Target, the DUF3088 domain-containing protein of Novispirillum itersonii: MARDILYLLHPAFASETGVRQFCPDCMIVEGLLATVPGLREGLDIRYVDFPRPRQAIVDFVGPEKQGCPLLIRDTPQGRTVTEDMTEILTCLVHAHGVPAARGRVVL

Starting binder, a nanobody (VHH): QVQLVESGGGLVQAGGSLRLSCAASGNISSIYRMGWYRQTPGSQRELVATIIMDKYYPAGNTNYVDSVKGRFTISGDNAKNTVYLQMSSLKPEDTAVYYCNLKYVDSKTNLLYDYWGQGTQVTVSS

Predicted structure:
């Protein structure tokens, strides 16, 4: 079985106007990758640049969902693609050994 | 279901031109990616050119593998769900089976749909 794929924006990037920014949801994932043993090795982590179209994502799953974090999973019903952060954190907790989030519903 | 029908392949002399077409039928998302790949025996399929198709806007955001830049042009007719590959200045190394591909994600189910045509042979003689 192929590992779950998680696309992230690079930790720091320039917006379309040249302002340096970060993606808060991607940084939550980076924090988990840094602190949960084995998490990075258990996932296929891929980085993309900020500007759209995000061609690596478009080439892999088409143009409709390009938001990051982007989770791609193989299931018996087919390959799924989600940018919903609640769904992503739920997967990390239940399938990847991440502790439950304090103060956020992830179940 | 989506069905893809390729046409336009054949035999051509080096330096010549061909135009491939791929028509998609069936229920397709309002935005989707189409592309051309090619394959020689014993090798994996190689991406050649891609385009984003959009029900409400002209097709755009084209990309090409370096070996075909300046020689091949991908274009789309969104009203017909059809993509074209205009191939010019053809070389013997362009000889391959060319496959049409269409990808999109269903917004209700989050499922990826990834469709392939049956392929069309392009042969470039020296």
């Amino acid at each position: 079985m192929a590992r779950d794929i998680l696309y992230l924006l690079h930790p720091a990037f320039a917006s379309e106007t040249g302002v340096r920014q970060f993606c808060p949801d991607c940084m939550i994932v980076e924090g988990l990758l840094a602190t949960v043993p084995g998490l990075r090795e258990g996932l296929d982590i891929r980085y993309v640049d900020f500007p759209r179209p995000r061609q690596a994502i478009v080439d892999f799953v088409g143009p409709e969902k390009q938001g990051c974090p982007l989770l791609i999973r193989d299931t018996p019903q087919g390959r799924t693609v989600t940018e919903d952060m609640t769904e992503i954190l739920t997967c990390l907790v239940h399938a990847h050994g991440v502790p439950a989030a304090r103060g956020r519903v992830v179940l | 279901q989506v069905q893809l029908v390729e046409s336009g392949g054949g035999l051509v002399q080096a330096g010549g031109s061909l135009r491939l077409s791929c028509a998609a039928s069936g229920n397709i998302s309002s935005i989707y990616r189409m592309g051309w790949y090619r394959q020689t025996p014993g090798s994996q399929r190689e991406l050649v050119a891609t385009i984003i198709m959009d029900k409400y806007y002209p097709a755009g955001n084209t990309n090409y593998v370096d070996s075909v830049k300046g020689r091949f042009t991908i274009s789309g007719d969104n009203a017909k769900n059809t993509v074209y590959l205009q191939m010019s200045s053809l070389k013997p190394e362009d000889t391959a089976v060319y496959y049409c591909n269409l990808k999109y994600v269903d917004s209700k189910t989050n499922l990826l749909y990834d469709y392939w045509g049956q392929g069309t042979q392009v042969t470039v003689s020296s």

The site combines helical residues of the target (Gln55, Val58 to Val61), a loop (Gly62 to Lys65) and a strand (Arg79 to Thr82). The nanobody's CDR1 and CDR2 lie around target Val58, Asp59 and Pro63, while CDR3 covers Val61 and forms backbone hydrogen bonds with the strand. Numbering runs sequentially along each chain, not by an antibody scheme. All structures and outcomes here come from computation, and none reflects a measured affinity. Each step makes one or more swaps in the template, the best design so far.

The first step is Y104F+L112M, in CDR3. Binder Tyr104 grazes target Val61, while Leu112 rests on target Val61 and Arg79 and pairs with the Arg79 backbone. The predicted effect is positive, and the variant becomes the template. Both new residues keep the old contacts; elsewhere, binder Val105 reaches target Glu64 and binder Ser29 loses its hydrogen bond to it. These small shifts do not explain the gain or assign it to either swap.

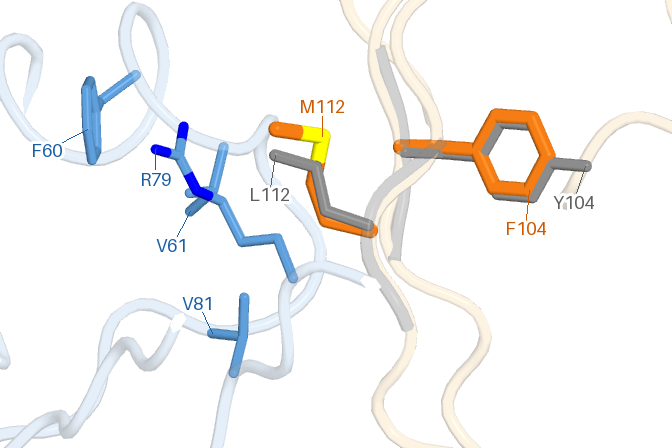
L112M and Y104F, with old side chains in gray, new ones in orange, and target Phe60, Val61, Arg79 and Val81 in blue. The close-ups each come from a single predicted structure, whose polar contacts are dashed; some don't hold up in repeat predictions, and the text doesn't count them.

Next comes Y32N+R33K+I52F. Binder Tyr32 brushes target Pro63, Arg33 lies against target Val58 and forms a salt bridge with Asp59, and Ile52 contacts target Val58 and Pro63. Computed binding goes down sharply, and no reliable complex emerges. Lysine preserves the charge and phenylalanine the nonpolar character, so altered shape may be responsible, though the three swaps cannot be separated.

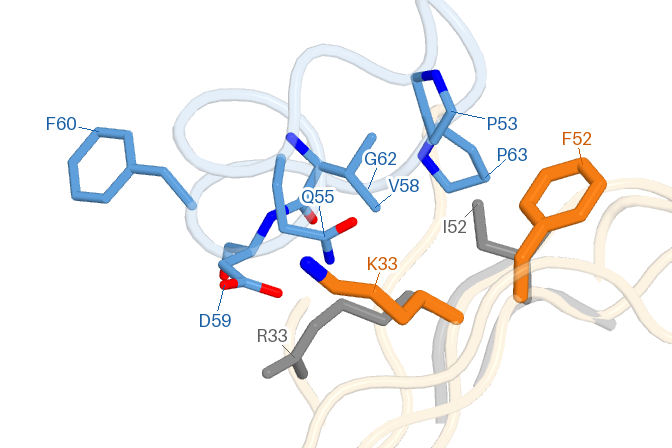
R33K and I52F, overlaid on the template's pose, near target Val58, Asp59 and Pro63.

R33G then removes the side chain that binder Arg33 presents to target Val58 and Asp59. The result is a large predicted loss, with the binder's placement uncertain. Glycine gives up both packing and charge and can loosen the backbone, so this step alone cannot say which matters.

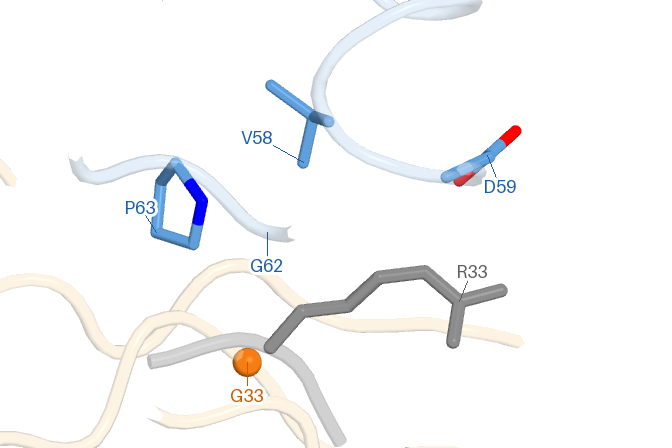
R33G, overlaid on the template's pose, beside target Val58 and Asp59.

M112D replaces the binder methionine that lies on target Val61 and Arg79. It is computed to be strongly unfavorable and yields no dependable pose. Although the arginine might seem to invite an acid, the hydrogen bonding here is between backbones, and a carboxylate probably pays heavily for shedding water against the valine.

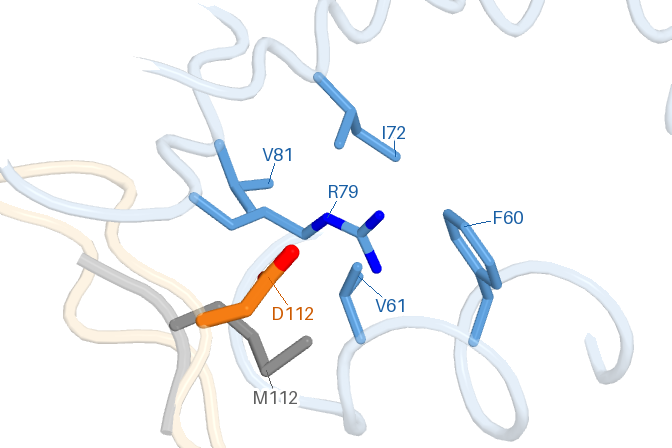
M112D, overlaid on the template's pose, near target Phe60, Val61 and Arg79.

In Y32K+V105L, binder Tyr32 has only slight contact with target Pro63, whereas Val105 sits among target Val61, Glu64, Lys65 and Val81. The predicted effect is strongly negative, and the complex is poorly defined. Leucine may be too large for so enclosed a position, but the new lysine could equally be responsible.

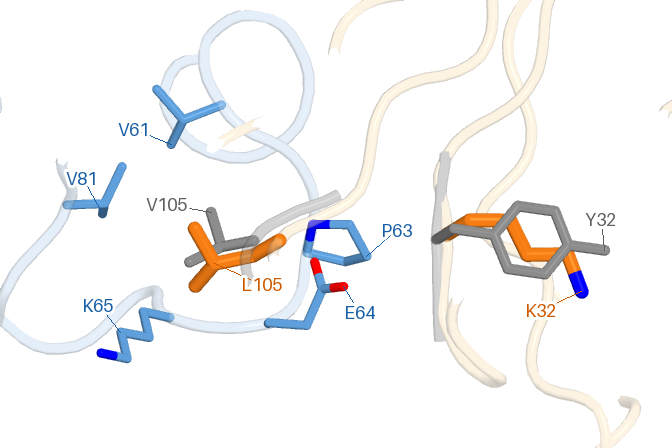
V105L and Y32K with target Val61, Pro63, Glu64, Lys65 and Val81.

The following step is T50F+S107Y+N110S. Binder Thr50 skims target Gln55 and Asp59, and Ser107 skims target Glu64 and Lys65. Binder Asn110 hydrogen-bonds to target Lys65, and meets Val81 through both packing and a backbone hydrogen bond. Computed binding falls steeply, leaving no trustworthy pose. The two aromatic rings may crowd the interface, and serine may be too short to stand in for asparagine.

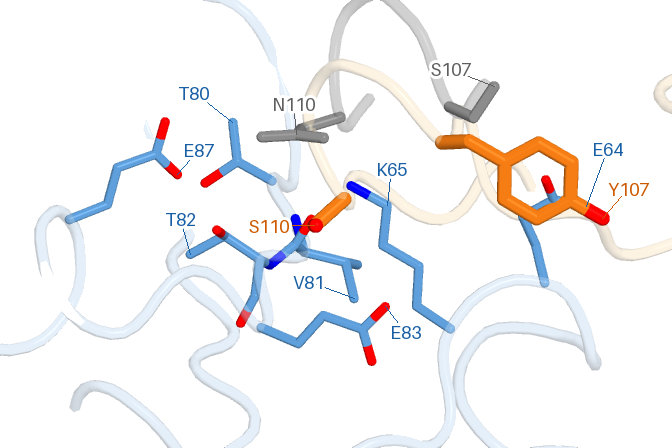
N110S and S107Y, overlaid on the template's pose, near target Glu64, Lys65 and Val81.

N110D on its own turns the binder amide that contacts target Lys65 and Val81 into an acid of nearly the same shape. A large predicted loss follows, and the binding mode is unresolved. A salt bridge to the lysine is conceivable, but target Glu87 is also close. Repulsion from it, or the cost of burying a charge against Val81, may outweigh that attraction.

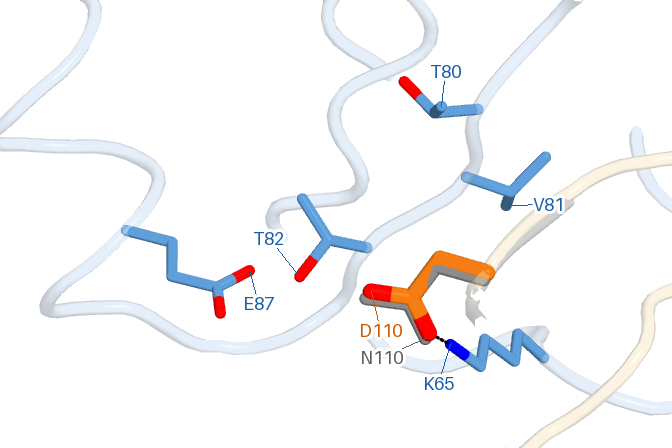
N110D among target Lys65, Val81 and Glu87.

R33S+S107T+N110D alters the binder's salt bridge to target Asp59, its light touch on Glu64 and Lys65, and its amide at Lys65 and Val81. The combination is computed to be highly unfavorable, with no clear placement. Since N110D alone has a similar effect, little can be learned about the other two swaps.

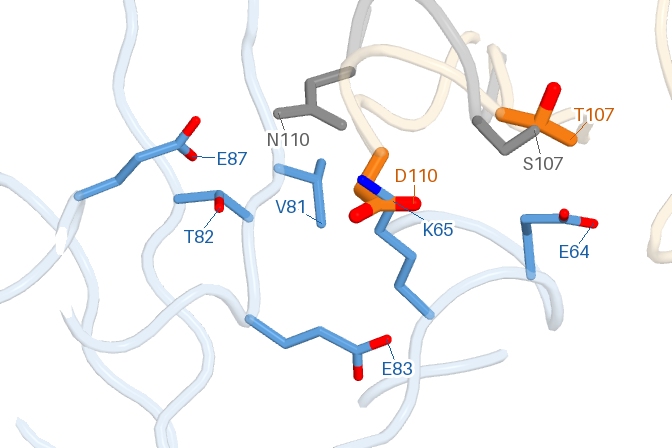
N110D and S107T, overlaid on the template's pose, near target Glu64, Lys65 and Val81.

F104S exchanges a binder ring that only grazes target Val61 for a small polar group. The predicted effect is negative. Serine still brushes Val61 and now target Glu64 too, so lost contacts do not account for the result. The ring may instead support the conformation of CDR3.

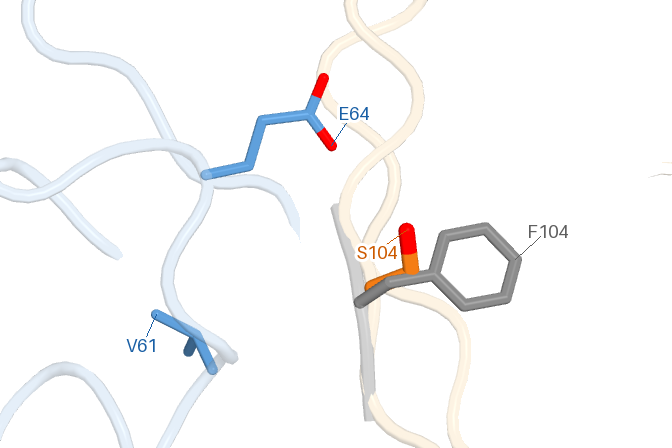
F104S beside target Val61 and Glu64.

With F104M+N110D+L111F, the affected binder residues are Phe104 at the edge of target Val61, Asn110 at Lys65 and Val81, and Leu111 on Gly78. Computed binding drops far below the template's, and no firm pose is found. Again the aspartate could suffice as an explanation, which leaves the other swaps unjudged.

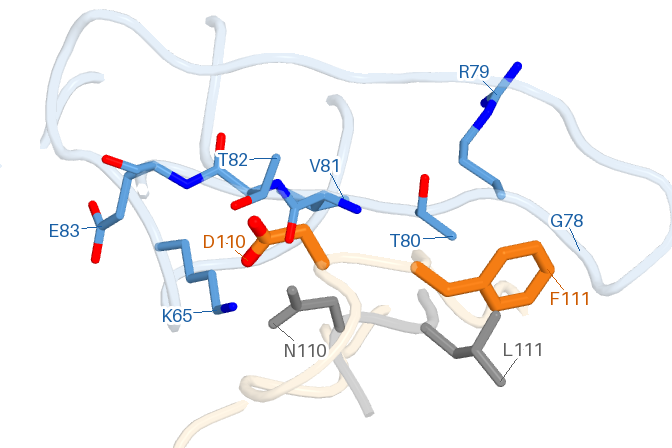
N110D and L111F, overlaid on the template's pose, near target Lys65, Gly78 and Val81.

R33L puts a nonpolar side chain where binder Arg33 contacts target Val58 and pairs with Asp59. This gives a predicted gain, and the variant is adopted as the template. Leucine still packs against both residues, and target Asp59 acquires hydrogen bonds from binder Thr50 and Asn63 and a contact with Leu47. Binder Asn63 gives up its hydrogen bond to target Gln55. The salt bridge thus appears dispensable when other groups satisfy the aspartate, and the earlier loss with glycine more likely reflects missing bulk or added flexibility.

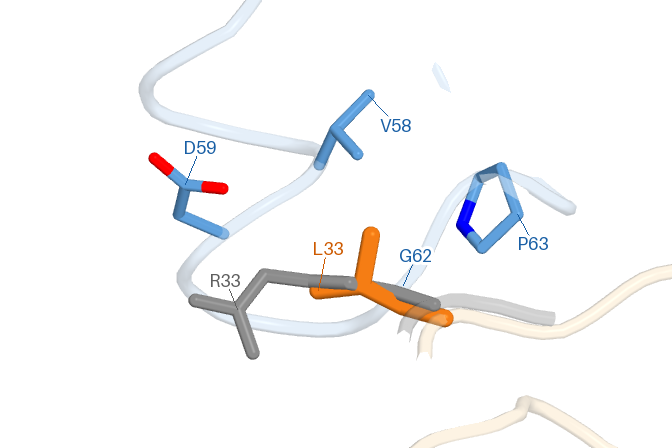
R33L with target Val58, Asp59, Gly62 and Pro63.

The next step is I31Y+K103N+N110Q. In the current template, binder Ile31 rests on target Pro63 and Glu64, and Lys103 on target Phe60. Binder Asn110 retains its Val81 contacts and hydrogen-bonds to both target Lys65 and Glu87. The predicted effect is severely negative, with no convincing arrangement of the chains. Glutamine keeps the amide but extends its reach, which may spoil the geometry, although either accompanying swap could also be the cause.

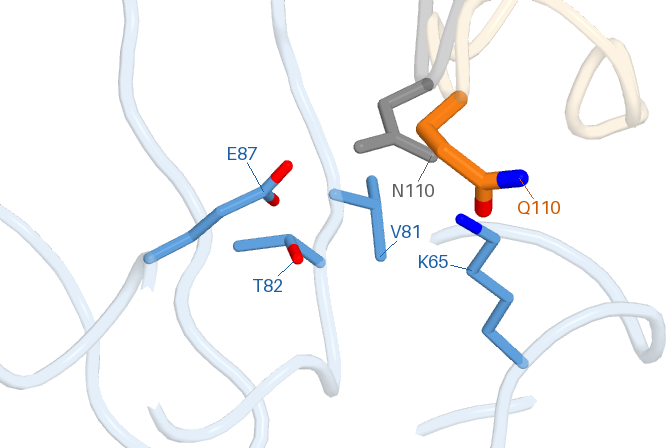
N110Q, overlaid on the template's pose, near target Lys65, Val81 and Glu87.

I31F+K103M revisits binder Ile31, on target Pro63 and Glu64, and Lys103, on target Phe60. Computed binding goes down markedly. Phenylalanine keeps the isoleucine's partners, while methionine leaves Phe60 for target Asp59 and Val61. Losing a positive charge near the aspartate may matter, but the ring's share is unknown.

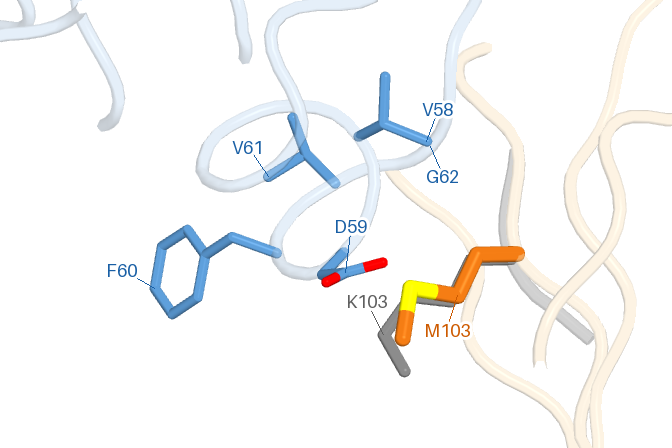
K103M with target Asp59, Phe60 and Val61.

S107R+N110Y+M112N falls entirely within CDR3. Binder Ser107 lightly meets target Glu64 and Lys65, Asn110 contacts Lys65, Val81 and Glu87, and Met112 covers Val61 and Arg79. The predicted loss is large, and the pose is indeterminate. Both residues that pair with the target strand change at once, one becoming bulky and the other polar, which plausibly disturbs that pairing.

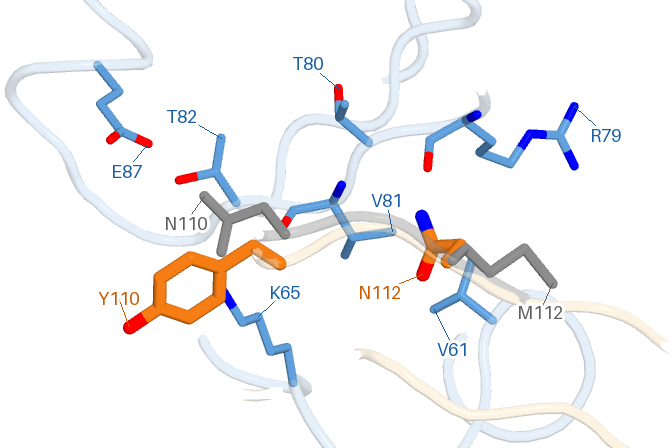
N110Y and M112N, overlaid on the template's pose, near target Val61, Lys65, Arg79 and Val81.

F104I+S107A+L111G involves the binder's marginal contacts with target Val61, Glu64 and Lys65, along with the packing of Leu111 on target Gly78. It is computed to be very unfavorable, and the binder finds no settled position. Glycine between the two strand-pairing residues could make the loop too flexible, and losing the ring at 104 may contribute.

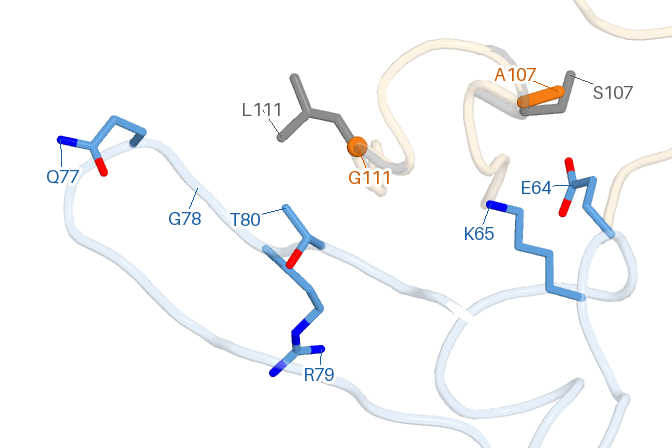
L111G and S107A with target Glu64, Lys65 and Gly78.

K103D reverses the charge of the binder lysine that contacts target Phe60. Computed binding declines sharply, without a reliable model of the complex. Aspartate lacks the long aliphatic chain and would probably be repelled by target Asp59 nearby.

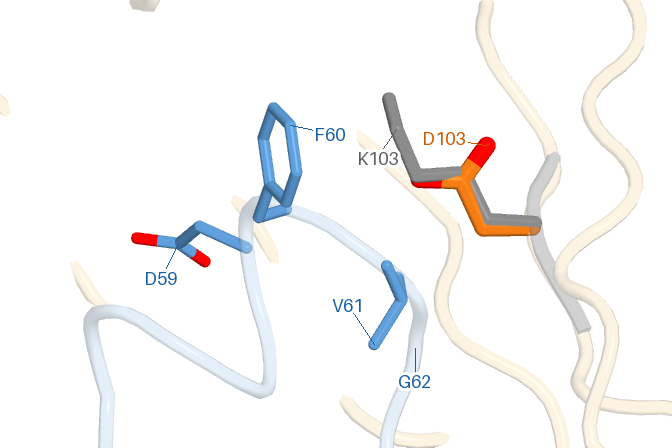
K103D, overlaid on the template's pose, near target Asp59 and Phe60.

K103V places a short, neutral side chain at the same binder position facing target Phe60. Here the predicted effect is also strongly negative. Valine contacts target Val61 and Gly62 instead. Taken with the other swaps at 103, this suggests that nonpolar contact is insufficient and that lysine's combination of length and positive charge matters.

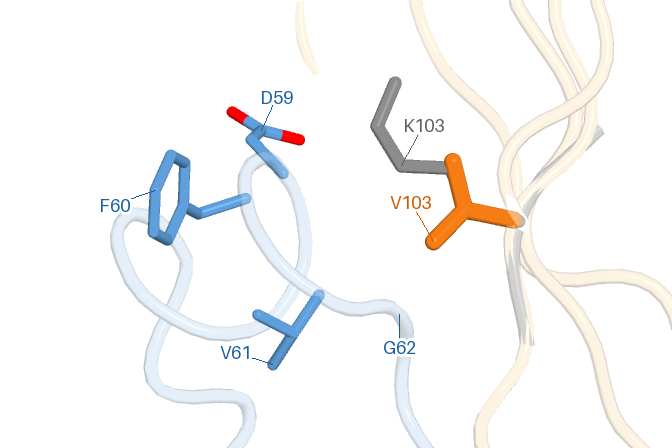
K103V with target Asp59, Phe60, Val61 and Gly62.

In L33V+Y57K+M112L, binder Leu33 lies against target Val58 and Asp59, Tyr57 has no persistent target contact, and Met112 rests on target Val61 and Arg79. Computed binding goes up, making this the new template. Val33 keeps target Val58 and trades Asp59 for Gly62 and Pro63, Leu112 reproduces the methionine's contacts, and Lys57 likewise has no steady partner. Binder Thr50 now packs on target Asp59 and binder Lys103 hydrogen-bonds to its backbone, while binder Asn110 loses its bond to target Glu87. The smaller valine may allow a closer fit, but no single swap can be credited.

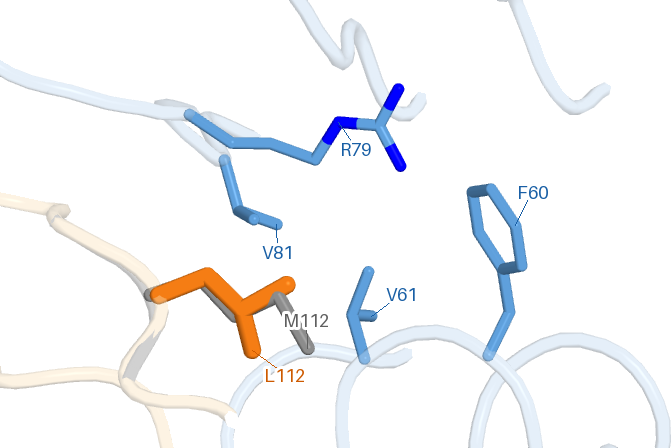
M112L with target Phe60, Val61, Arg79 and Val81.

F104I+L112K changes binder Phe104, at the margin of target Val61, and Leu112, which lies on target Val61 and Arg79. The outcome is a large predicted loss with no credible pose. Lysine would bring a charge against the valine and close to the arginine, consistent with the earlier difficulty with polar residues at 112, though the swap at 104 may share responsibility.

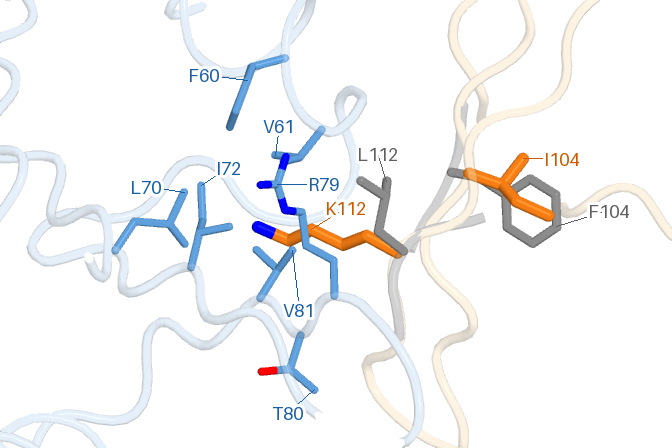
L112K and F104I, overlaid on the template's pose, near target Val61, Arg79 and Val81.

The best design overall is the template produced by L33V+Y57K+M112L: QVQLVESGGGLVQAGGSLRLSCAASGNISSIYVMGWYRQTPGSQRELVATIIMDKYKPAGNTNYVDSVKGRFTISGDNAKNTVYLQMSSLKPEDTAVYYCNLKFVDSKTNLLYDYWGQGTQVTVSS

It differs from the start by R33V+Y57K+Y104F, position 112 having returned to leucine. Its predicted binding is far better than that of the starting nanobody, and its interface is modelled with confidence.

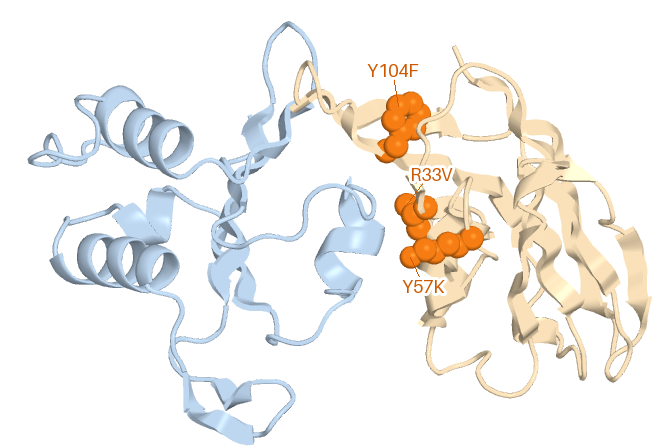
The whole final complex, with the target pale blue, the binder pale orange and side chains that differ from the start as orange spheres.

For this target, the predictions favor a modest aliphatic side chain, valine or leucine, at binder position 33 against target Val58, with binder Ile31 and Ile52 retained around target Pro63. Target Asp59 is well served by neutral hydrogen bonds from binder Thr50 and Asn63, and by binder Lys103 at its backbone. In CDR3, the favored arrangement keeps an aromatic ring at 104, valine at 105 and leucine at 111, although the latter two were changed only alongside other residues. Binder Asn110 and a leucine or methionine at 112 hold the backbone pairing with target Val81 and Arg79. The clearest choices to avoid are glycine at 33, aspartate at 103, 110 or 112, valine at 103 and serine at 104. A charged target residue nearby is not, in these predictions, sufficient reason to give the binder the opposite charge.